# Mutating an antibody Fv against a MerR family regulator

The target is the MerR HTH family regulatory protein from Desulfoluna.

Target sequence: MYTVSDVMRKLGISRSTLFYYERGGLVVPEKDPVNGYRLYSQGTLHRLVMLTQFQKAGFSLAECRCFVDGEPS

Starting Fv, with VH and VL each numbered sequentially: VH: QVQLVQSGAEVKKPGSSVKVSCKASGGPAGLFYLSWVRQAPGQGLEWMGGIIVRSGTTNYAQKFQGRVTITADESTSTAYMELSSLRSEDTAVYYCARGLELRPGQYLFDVWGQGTMVTVSS VL: QSVLTQPPSVSGAPGQRVTISCTGGNSNIGADNYIHWYQQLPGAAPKLLIYGGDLRLSGVPDRFSGSQSGTSASLAITGLQADDEADYYCQSSDGSRGIEFFGGGTQLTVL

Backbone model:
Amino acid sequence: MYTVSDVMRKLGISRSTLFYYERGGLVVPEKDPVNGYRLYSQGTLHRLVMLTQFQKAGFSLAECRCFVDGEPS
Amino acid sequence: QVQLVQSGAEVKKPGSSVKVSCKASGGPAGLFYLSWVRQAPGQGLEWMGGIIVRSGTTNYAQKFQGRVTITADESTSTAYMELSSLRSEDTAVYYCARGLELRPGQYLFDVWGQGTMVTVSS
Amino acid sequence: QSVLTQPPSVSGAPGQRVTISCTGGNSNIGADNYIHWYQQLPGAAPKLLIYGGDLRLSGVPDRFSGSQSGTSASLAITGLQADDEADYYCQSSDGSRGIEFFGGGTQLTVL
Repeated sequence: MYTVSDVMRKLGISRSTLFYYERGGLVVPEKDPVNGYRLYSQGTLHRLVMLTQFQKAGFSLAECRCFVDGEPS
Repeated sequence: QVQLVQSGAEVKKPGSSVKVSCKASGGPAGLFYLSWVRQAPGQGLEWMGGIIVRSGTTNYAQKFQGRVTITADESTSTAYMELSSLRSEDTAVYYCARGLELRPGQYLFDVWGQGTMVTVSS
Repeated sequence: QSVLTQPPSVSGAPGQRVTISCTGGNSNIGADNYIHWYQQLPGAAPKLLIYGGDLRLSGVPDRFSGSQSGTSASLAITGLQADDEADYYCQSSDGSRGIEFFGGGTQLTVL
């Protein structure tokens, strides 16, 4: 599991970018039951890498949501 | 699930050129960053160059500078690598690989094509 | 003449642990310059296993792990299986020059 600081360092992204993805429902970190800190799994980090690539390619957040959540029914 | 499908095997004479294609299909479109990596028989992986598909920006390994040209066509989700002035030493399997930017300027290659055998003989 | 140095070969028996090293200069491996690891089975294209030093790609068994410290990185394989017999490559980027480096590769034999 990775902390917010770990994710920021590994991906070179800002705290505000990371929380922006969370508020948009694109990532859902776990919370440490003792201290409430956000914890990110390895699967969540790969999802974050993909999200940053879609945005750099010019996809909207709505488009990114469709890609990472699968097909709408 | 993006897949990279490459053009078929080629047999070439010394001094000629070869152009290998790499088409992305399945999953969200977009190559993002596409590199070409070759592997001579019994040898390791050798990076040749890459292209940032949206901007068309290319970088080439110094060894191939002047002989390799990498291009991409976003409308068909296809990248190309052309290697000129072929020699017997260019006999290798040529792979395309999609790169994802982990950090600025740092790429991992999460999807690879099946490889294209290019044989250079007289 | 790889910038990234790997041992040419390693071996182990089924069920054992093996480690494959990757060493480079300060500009190739570091605190903010990460190593990625690839497996190449006989006759197949390379496949990404580990990225960012220690992150496992989805579907990669947890008996594969990566670590990175200083100018060195390591791929560890526990519970070694016959199907792990392959070539393994490390890779990093030089972002200032826009170029990629692969290690020379390590042939893993399962005895």

None of these binders has been made or assayed, and all structures and binding effects are computed predictions.

## Step 1: VL D54K/L55K

The double mutation VL D54K/L55K is predicted to impair binding severely. In the starting CDR-L2, VL D54 forms a salt bridge with target K10, while VL L55 lies against target Y2, K10 and L45. The variant cannot be placed reliably, so its contacts are unknown. Putting lysines beside a target lysine plausibly trades attraction and hydrophobic packing for repulsion, though neither mutation is tested alone. The starting Fv remains the working design.

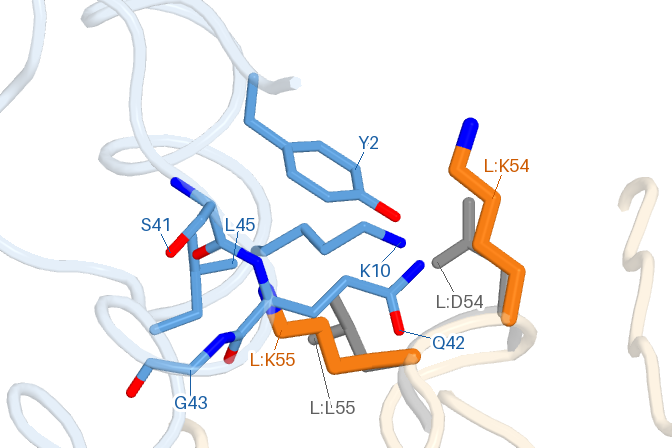
VL D54K/L55K is overlaid on the earlier pose near target Y2, K10, Q42 and L45, with old side chains gray, new ones orange and target residues blue. Dashes in these pictures mark polar contacts in a single prediction; some don't hold up in repeat predictions, and the text doesn't count them.

## Step 2: VH R54K and VL N28K

With VH R54K and VL N28K, predicted affinity is higher. In CDR-H2, the arginine hydrogen-bonds to the backbone of target K56 and rests on target A57, whereas the lysine bonds to the A57 backbone. VL position 28, in CDR-L1, has no persistent target contact before or after. The lysine may suit that stretch of backbone better, but the gain cannot be assigned to either mutation. Both enter the working design.

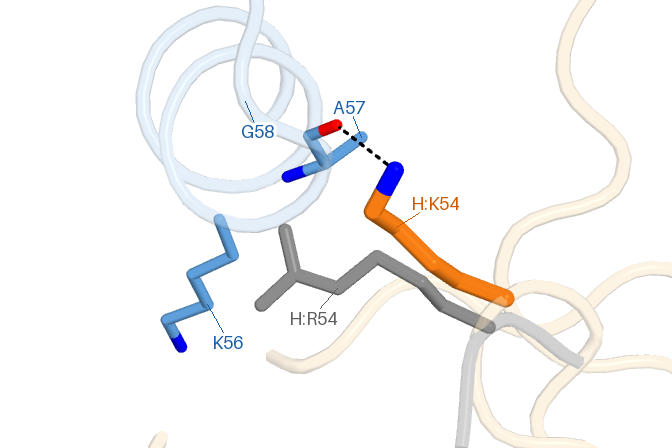
VH R54K is shown with target K56, A57 and G58.

## Step 3: VH P28I

VH P28I leaves predicted affinity about where it was. In the working design this CDR-H1 proline touches target F67. Isoleucine reaches target F54 as well, and elsewhere VL D54 settles against target Y2. The aromatic patch seems content with either nonpolar side chain, and proline stays.

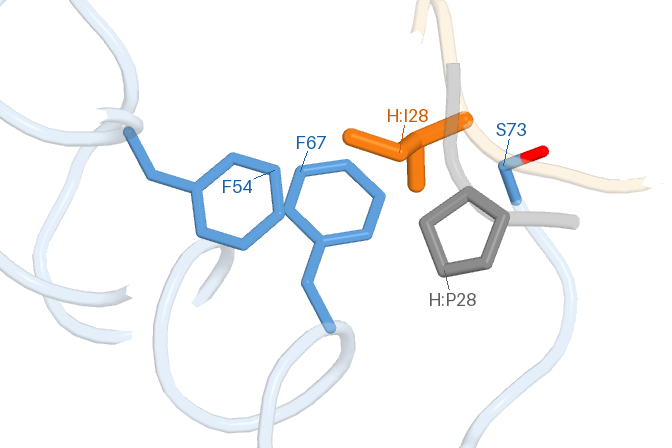
VH P28I appears beside target F54, F67 and S73.

## Step 4: VH F32W and VL Y34F

Combining VH F32W with VL Y34F is expected neither to help nor to hurt. VH F32 covers target Q53, F54 and A57, and the larger tryptophan exchanges Q53 for target F59. At VL position 34, the ring still meets target K10 without its hydroxyl. Nearby, VH L102 leaves target L11, and VL Y51 switches from packing against target H46 to hydrogen bonding with it. These look like even trades, and neither mutation is kept.

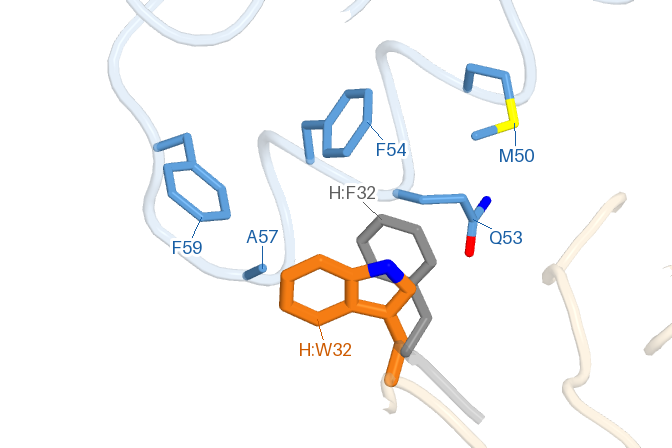
VH F32W is drawn among target M50, Q53, F54, A57 and F59.

## Step 5: VL Y34D

VL Y34D is expected to reduce affinity. The tyrosine leans on target K10, but aspartate forms no lasting contact despite its complementary charge. VH R103 also loses its hold on target G12 and the R9 backbone, and new contacts from VH R98 to target M50 and VH D110 to target H46 apparently do not compensate. The cost may come from a carboxylate unsettling its neighbours more than from the missing ring. Tyrosine is retained.

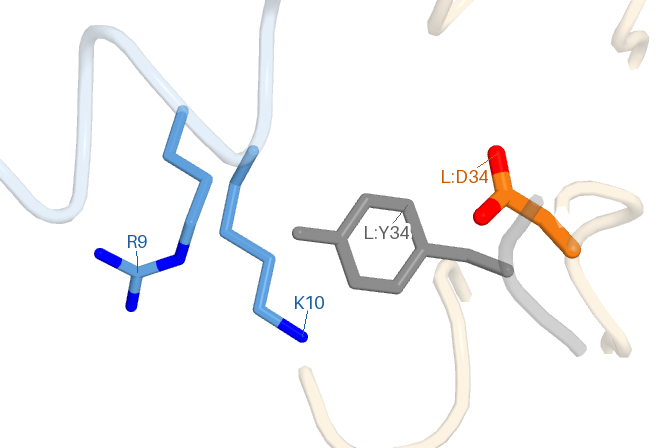
VL Y34D is shown near target R9 and K10.

## Step 6: VH D110H

By the model, the VH D110H variant is about as likely to bind as the working design. This CDR-H3 aspartate only grazes target H46, and histidine finds no regular partner. Small changes elsewhere run both ways: VL D54 gains packing with target Y2, for example, while VH F32 loses target Q53. The position appears peripheral, and the mutation is set aside.

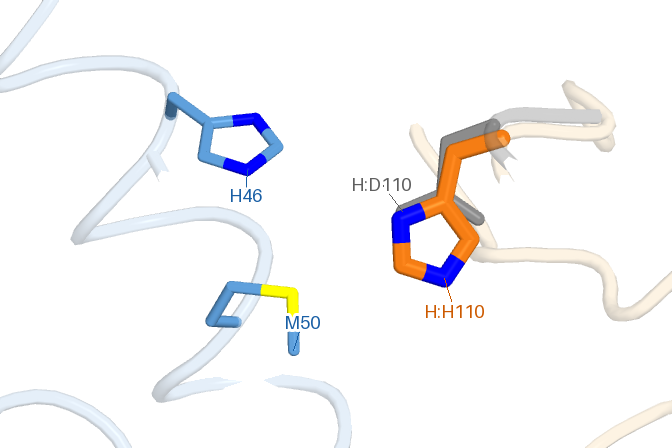
VH D110H appears with target H46 and M50.

## Step 7: VH L108F

VH L108F is predicted to improve binding. The CDR-H3 leucine does not consistently reach the target, whereas phenylalanine sits against target V49. The longer, flat side chain probably closes a gap over this hydrophobic spot on the helix. VL D54 also gains packing with target Y2, while VH L102 loosens from target L11. The mutation joins the working design.

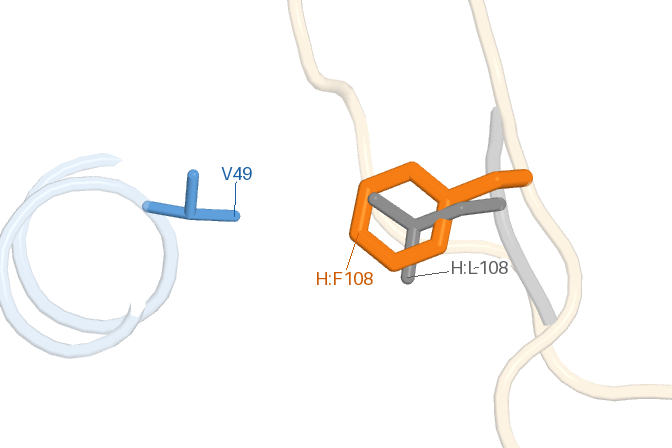
VH L108F is shown with target V49.

## Step 8: VH L102D/F108W

Predicted affinity is much lower with VH L102D/F108W. VH L102 brushes target K10, L11 and V49, and aspartate stays just as loosely near target K10, L11, Q53 and K56, forming no salt bridge. Tryptophan preserves the contact with target V49, but VH R103 loses target G12 and VL L55 loses target Q42. Partly burying an unpaired charge could be costly, as could the bulkier indole, and this step cannot separate them. Both are dropped.

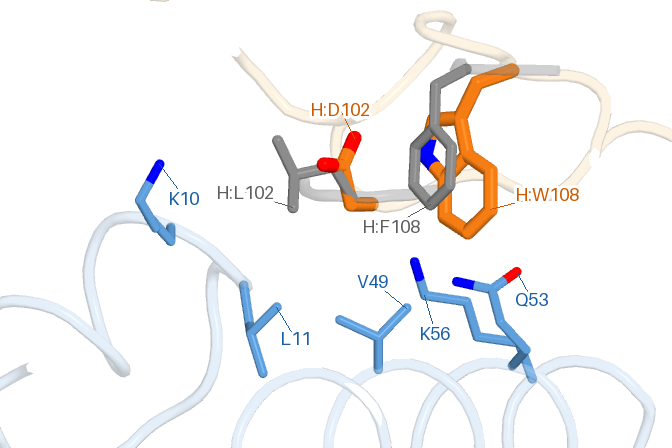
VH L102D/F108W is drawn with target K10, L11, V49, Q53 and K56.

## Step 9: VH L31I

VH L31I makes no appreciable difference to predicted binding. Neither isomer engages the target steadily from this CDR-H1 position, which probably explains the indifference, although VH L100 does lose its packing with target Q53. The working design keeps leucine.

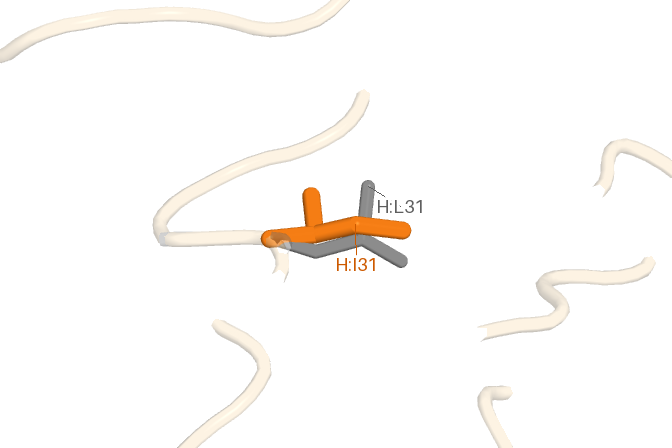
VH L31I is shown with no target residue close enough to draw.

## Step 10: VH R103E

The charge reversal VH R103E is expected to hurt badly. The arginine hydrogen-bonds to the backbone of target R9 and lies along target K10, L11 and G12, where a helix gives way to a loop. Glutamate holds none of this, and the pose shifts. Contacts appear around target H46, but VL Y34 and VL G52 both let go of target K10. Although this stretch is basic, it seems to need a long hydrogen-bond donor for its backbone carbonyl, a role glutamate cannot fill. Arginine stays.

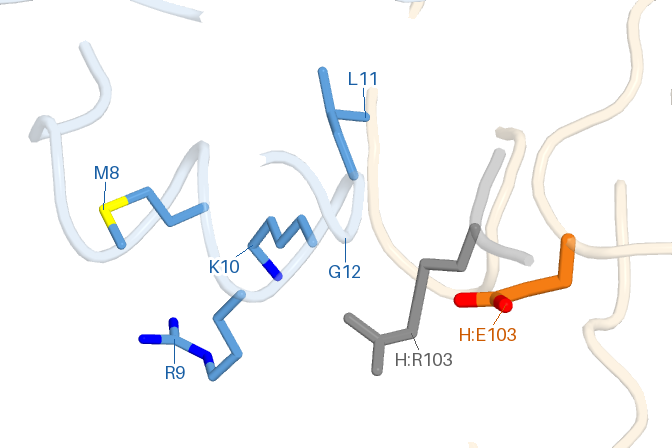
VH R103E appears alongside target M8, R9, K10, L11 and G12.

## Step 11: VL L55I

Predicted affinity is essentially unchanged by VL L55I. Leucine spans target Y2, K10, Q42 and L45, while the β-branched isoleucine retains only K10 and L45. Meanwhile VH L102 meets target K10, and the VL D54 backbone bonds to target Q42. The remaining hydrophobic contact may suffice, or those additions may offset the loss. The mutation is not carried forward.

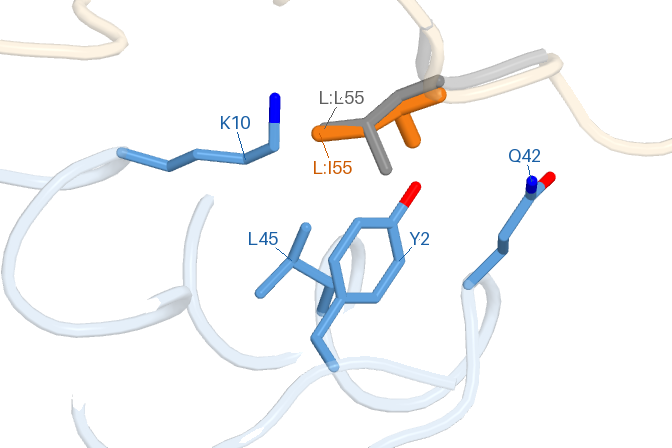
VL L55I is shown among target Y2, K10, Q42 and L45.

## Step 12: VL Y34G/L55V

VL Y34G/L55V leaves the design roughly as likely to bind, by the model. Glycine gives up the ring's contact with target K10, and valine, like isoleucine, keeps target K10 and L45 but not Y2 or Q42. New packing of VL Y51 against target L45 and V49, and of VH L102 against target L11, may compensate. The ring at VL position 34 thus looks dispensable in this setting, which points to aspartate itself as the trouble in step 5. The working design is unchanged.

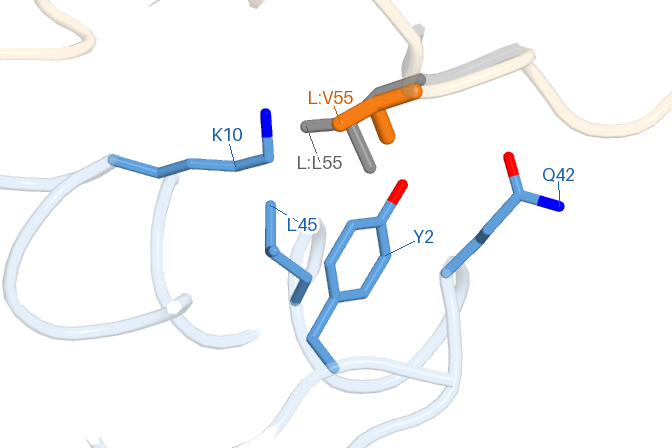
VL L55V is drawn with target Y2, K10, Q42 and L45.

## Step 13: VL R56L

VL R56L is expected to have little effect on affinity. This CDR-L2 residue hydrogen-bonds to target Q42 through its main chain, and leucine does the same. That is presumably why the positive charge can go without penalty. With nothing gained, arginine remains.

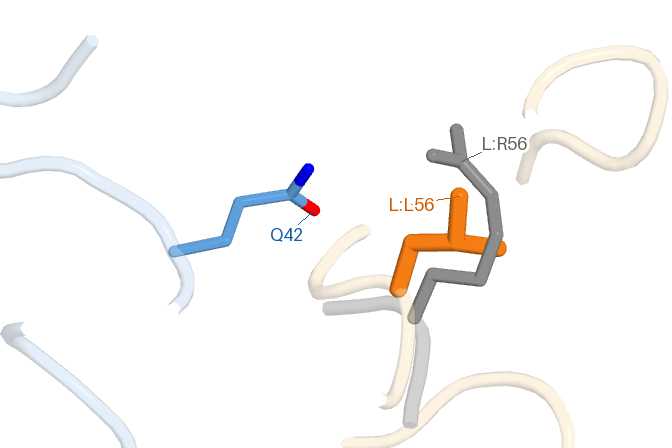
VL R56L appears next to target Q42.

## Step 14: VH P28Y/L102D

By the model, VH P28Y/L102D makes the Fv far less likely to bind. Tyrosine covers target F54 and F67, as proline now does, and the aspartate only skims target L11 and V49. VH R103 comes away from target K10 and L11, and VH F32 from target A57, while VH F108 and VH D110 pick up target H46. Both variants containing VH L102D fare very poorly and disturb the adjacent arginine, making the aspartate the likelier culprit, though it is never tested alone. Neither mutation is adopted.

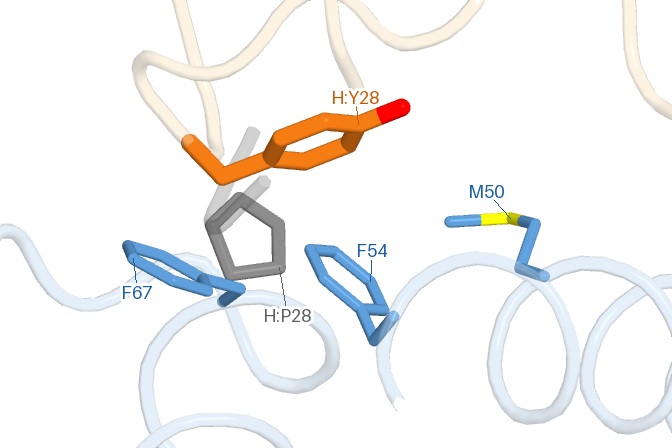
VH P28Y is shown near target M50, F54 and F67, with the old binder overlaid on the new pose.

## Step 15: VH F32I/R103S

VH F32I/R103S is predicted to impair binding. Isoleucine keeps target Q53 but lacks the phenylalanine's reach to target F54 and A57. Serine touches only target L11, giving up the arginine's bond to the target R9 backbone and its packing with target K10 and G12. Both smaller side chains cover less of the target, so either could account for the decline. The working design stands.

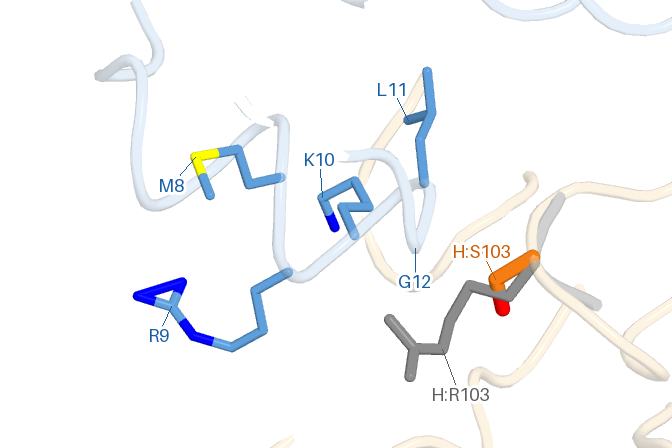
VH R103S is drawn beside target M8, R9, K10, L11 and G12.

## Step 16: VL G52A

With VL G52A, predicted affinity holds about level. The main-chain hydrogen bond to target K10 survives, and VH L102 gains packing against the same lysine. There appears to be room for a methyl group but no reward for it, so glycine is kept.

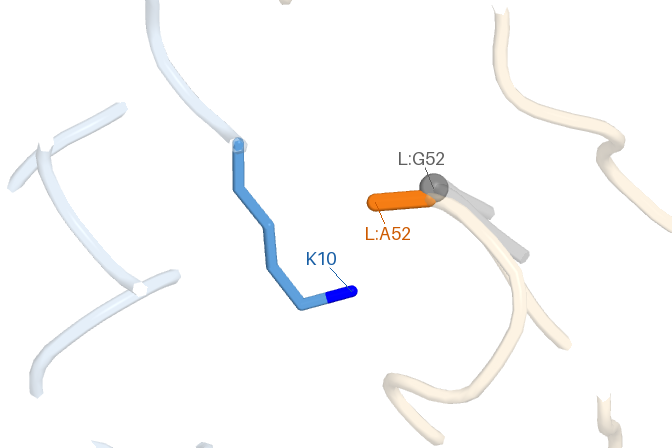
VL G52A is shown with target K10.

## Step 17: VH P28L and VL Y51P

Together, VH P28L and VL Y51P are expected to reduce affinity sharply. Leucine fails to maintain the proline's contacts with target F54 and F67, and replacing the framework tyrosine removes its hydrogen bond to target H46. VL L55 also loses target Q42. Since isoleucine is tolerated at VH position 28, suspicion falls on the new proline, which could distort the strand leading into CDR-L2, but the effects are not separated. Both mutations are discarded.

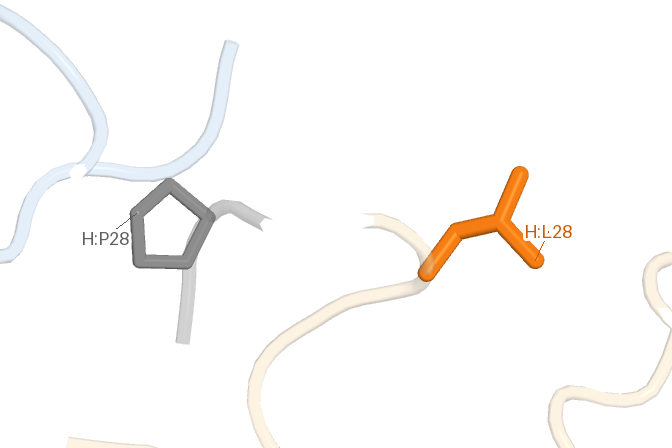
VH P28L is shown with the old binder overlaid on the new pose and no target residue near enough to draw.

## The final design and what the target favors

The best design carries VH R54K/L108F and VL N28K. Its predicted affinity is higher than that of the starting Fv, and its interface is modelled with moderate confidence.

Final sequence: VH: QVQLVQSGAEVKKPGSSVKVSCKASGGPAGLFYLSWVRQAPGQGLEWMGGIIVKSGTTNYAQKFQGRVTITADESTSTAYMELSSLRSEDTAVYYCARGLELRPGQYFFDVWGQGTMVTVSS VL: QSVLTQPPSVSGAPGQRVTISCTGGNSKIGADNYIHWYQQLPGAAPKLLIYGGDLRLSGVPDRFSGSQSGTSASLAITGLQADDEADYYCQSSDGSRGIEFFGGGTQLTVL

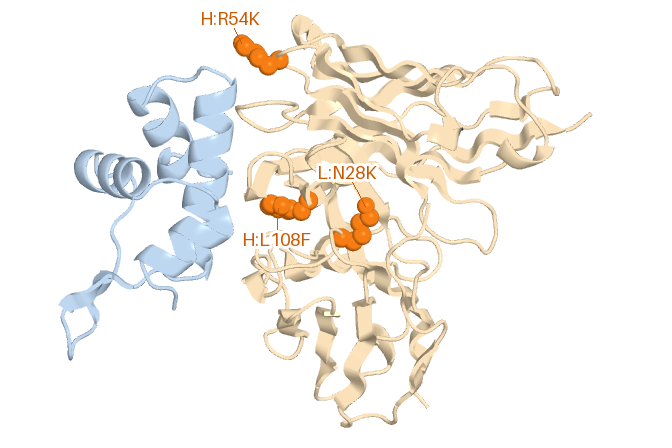
The whole final complex is shown with the target pale blue, the binder pale orange and the side chains of VH R54K/L108F and VL N28K as orange spheres.

The predictions favor a binder that grips the target segment from R9 to G12 with both chains. VH R103 supplies a long side chain that packs along it and donates a hydrogen bond to its backbone. VL D54 offers an acid to target K10, and VL position 55 adds aliphatic packing against target K10 and L45, for which leucine, isoleucine and valine all appear adequate.

Across target V49, M50, F54, A57 and F67, the modelled interface is mostly hydrophobic. Phenylalanine at VH position 108 is the one individually supported gain, alongside retained packing from VH L100, an aromatic at VH position 32 and proline or isoleucine at VH position 28. Polar contacts come from VH E101 to target Q53 and K56, and from VL Y51 to target H46. The lysines at VH position 54 and VL position 28 are supported only as a pair, and neither holds a steady contact in the final complex.

Main-chain contacts at VL positions 52 and 56 leave some freedom in the side chain. The predictions argue against glutamate at VH position 103 and aspartate at VL position 34, so a nearby target lysine is not reason enough to add an acid. With less certainty, because the mutations come in pairs, they also disfavor aspartate at VH position 102, lysines at VL positions 54 and 55, proline at VL position 51, and shrinking VH F32 and VH R103 together.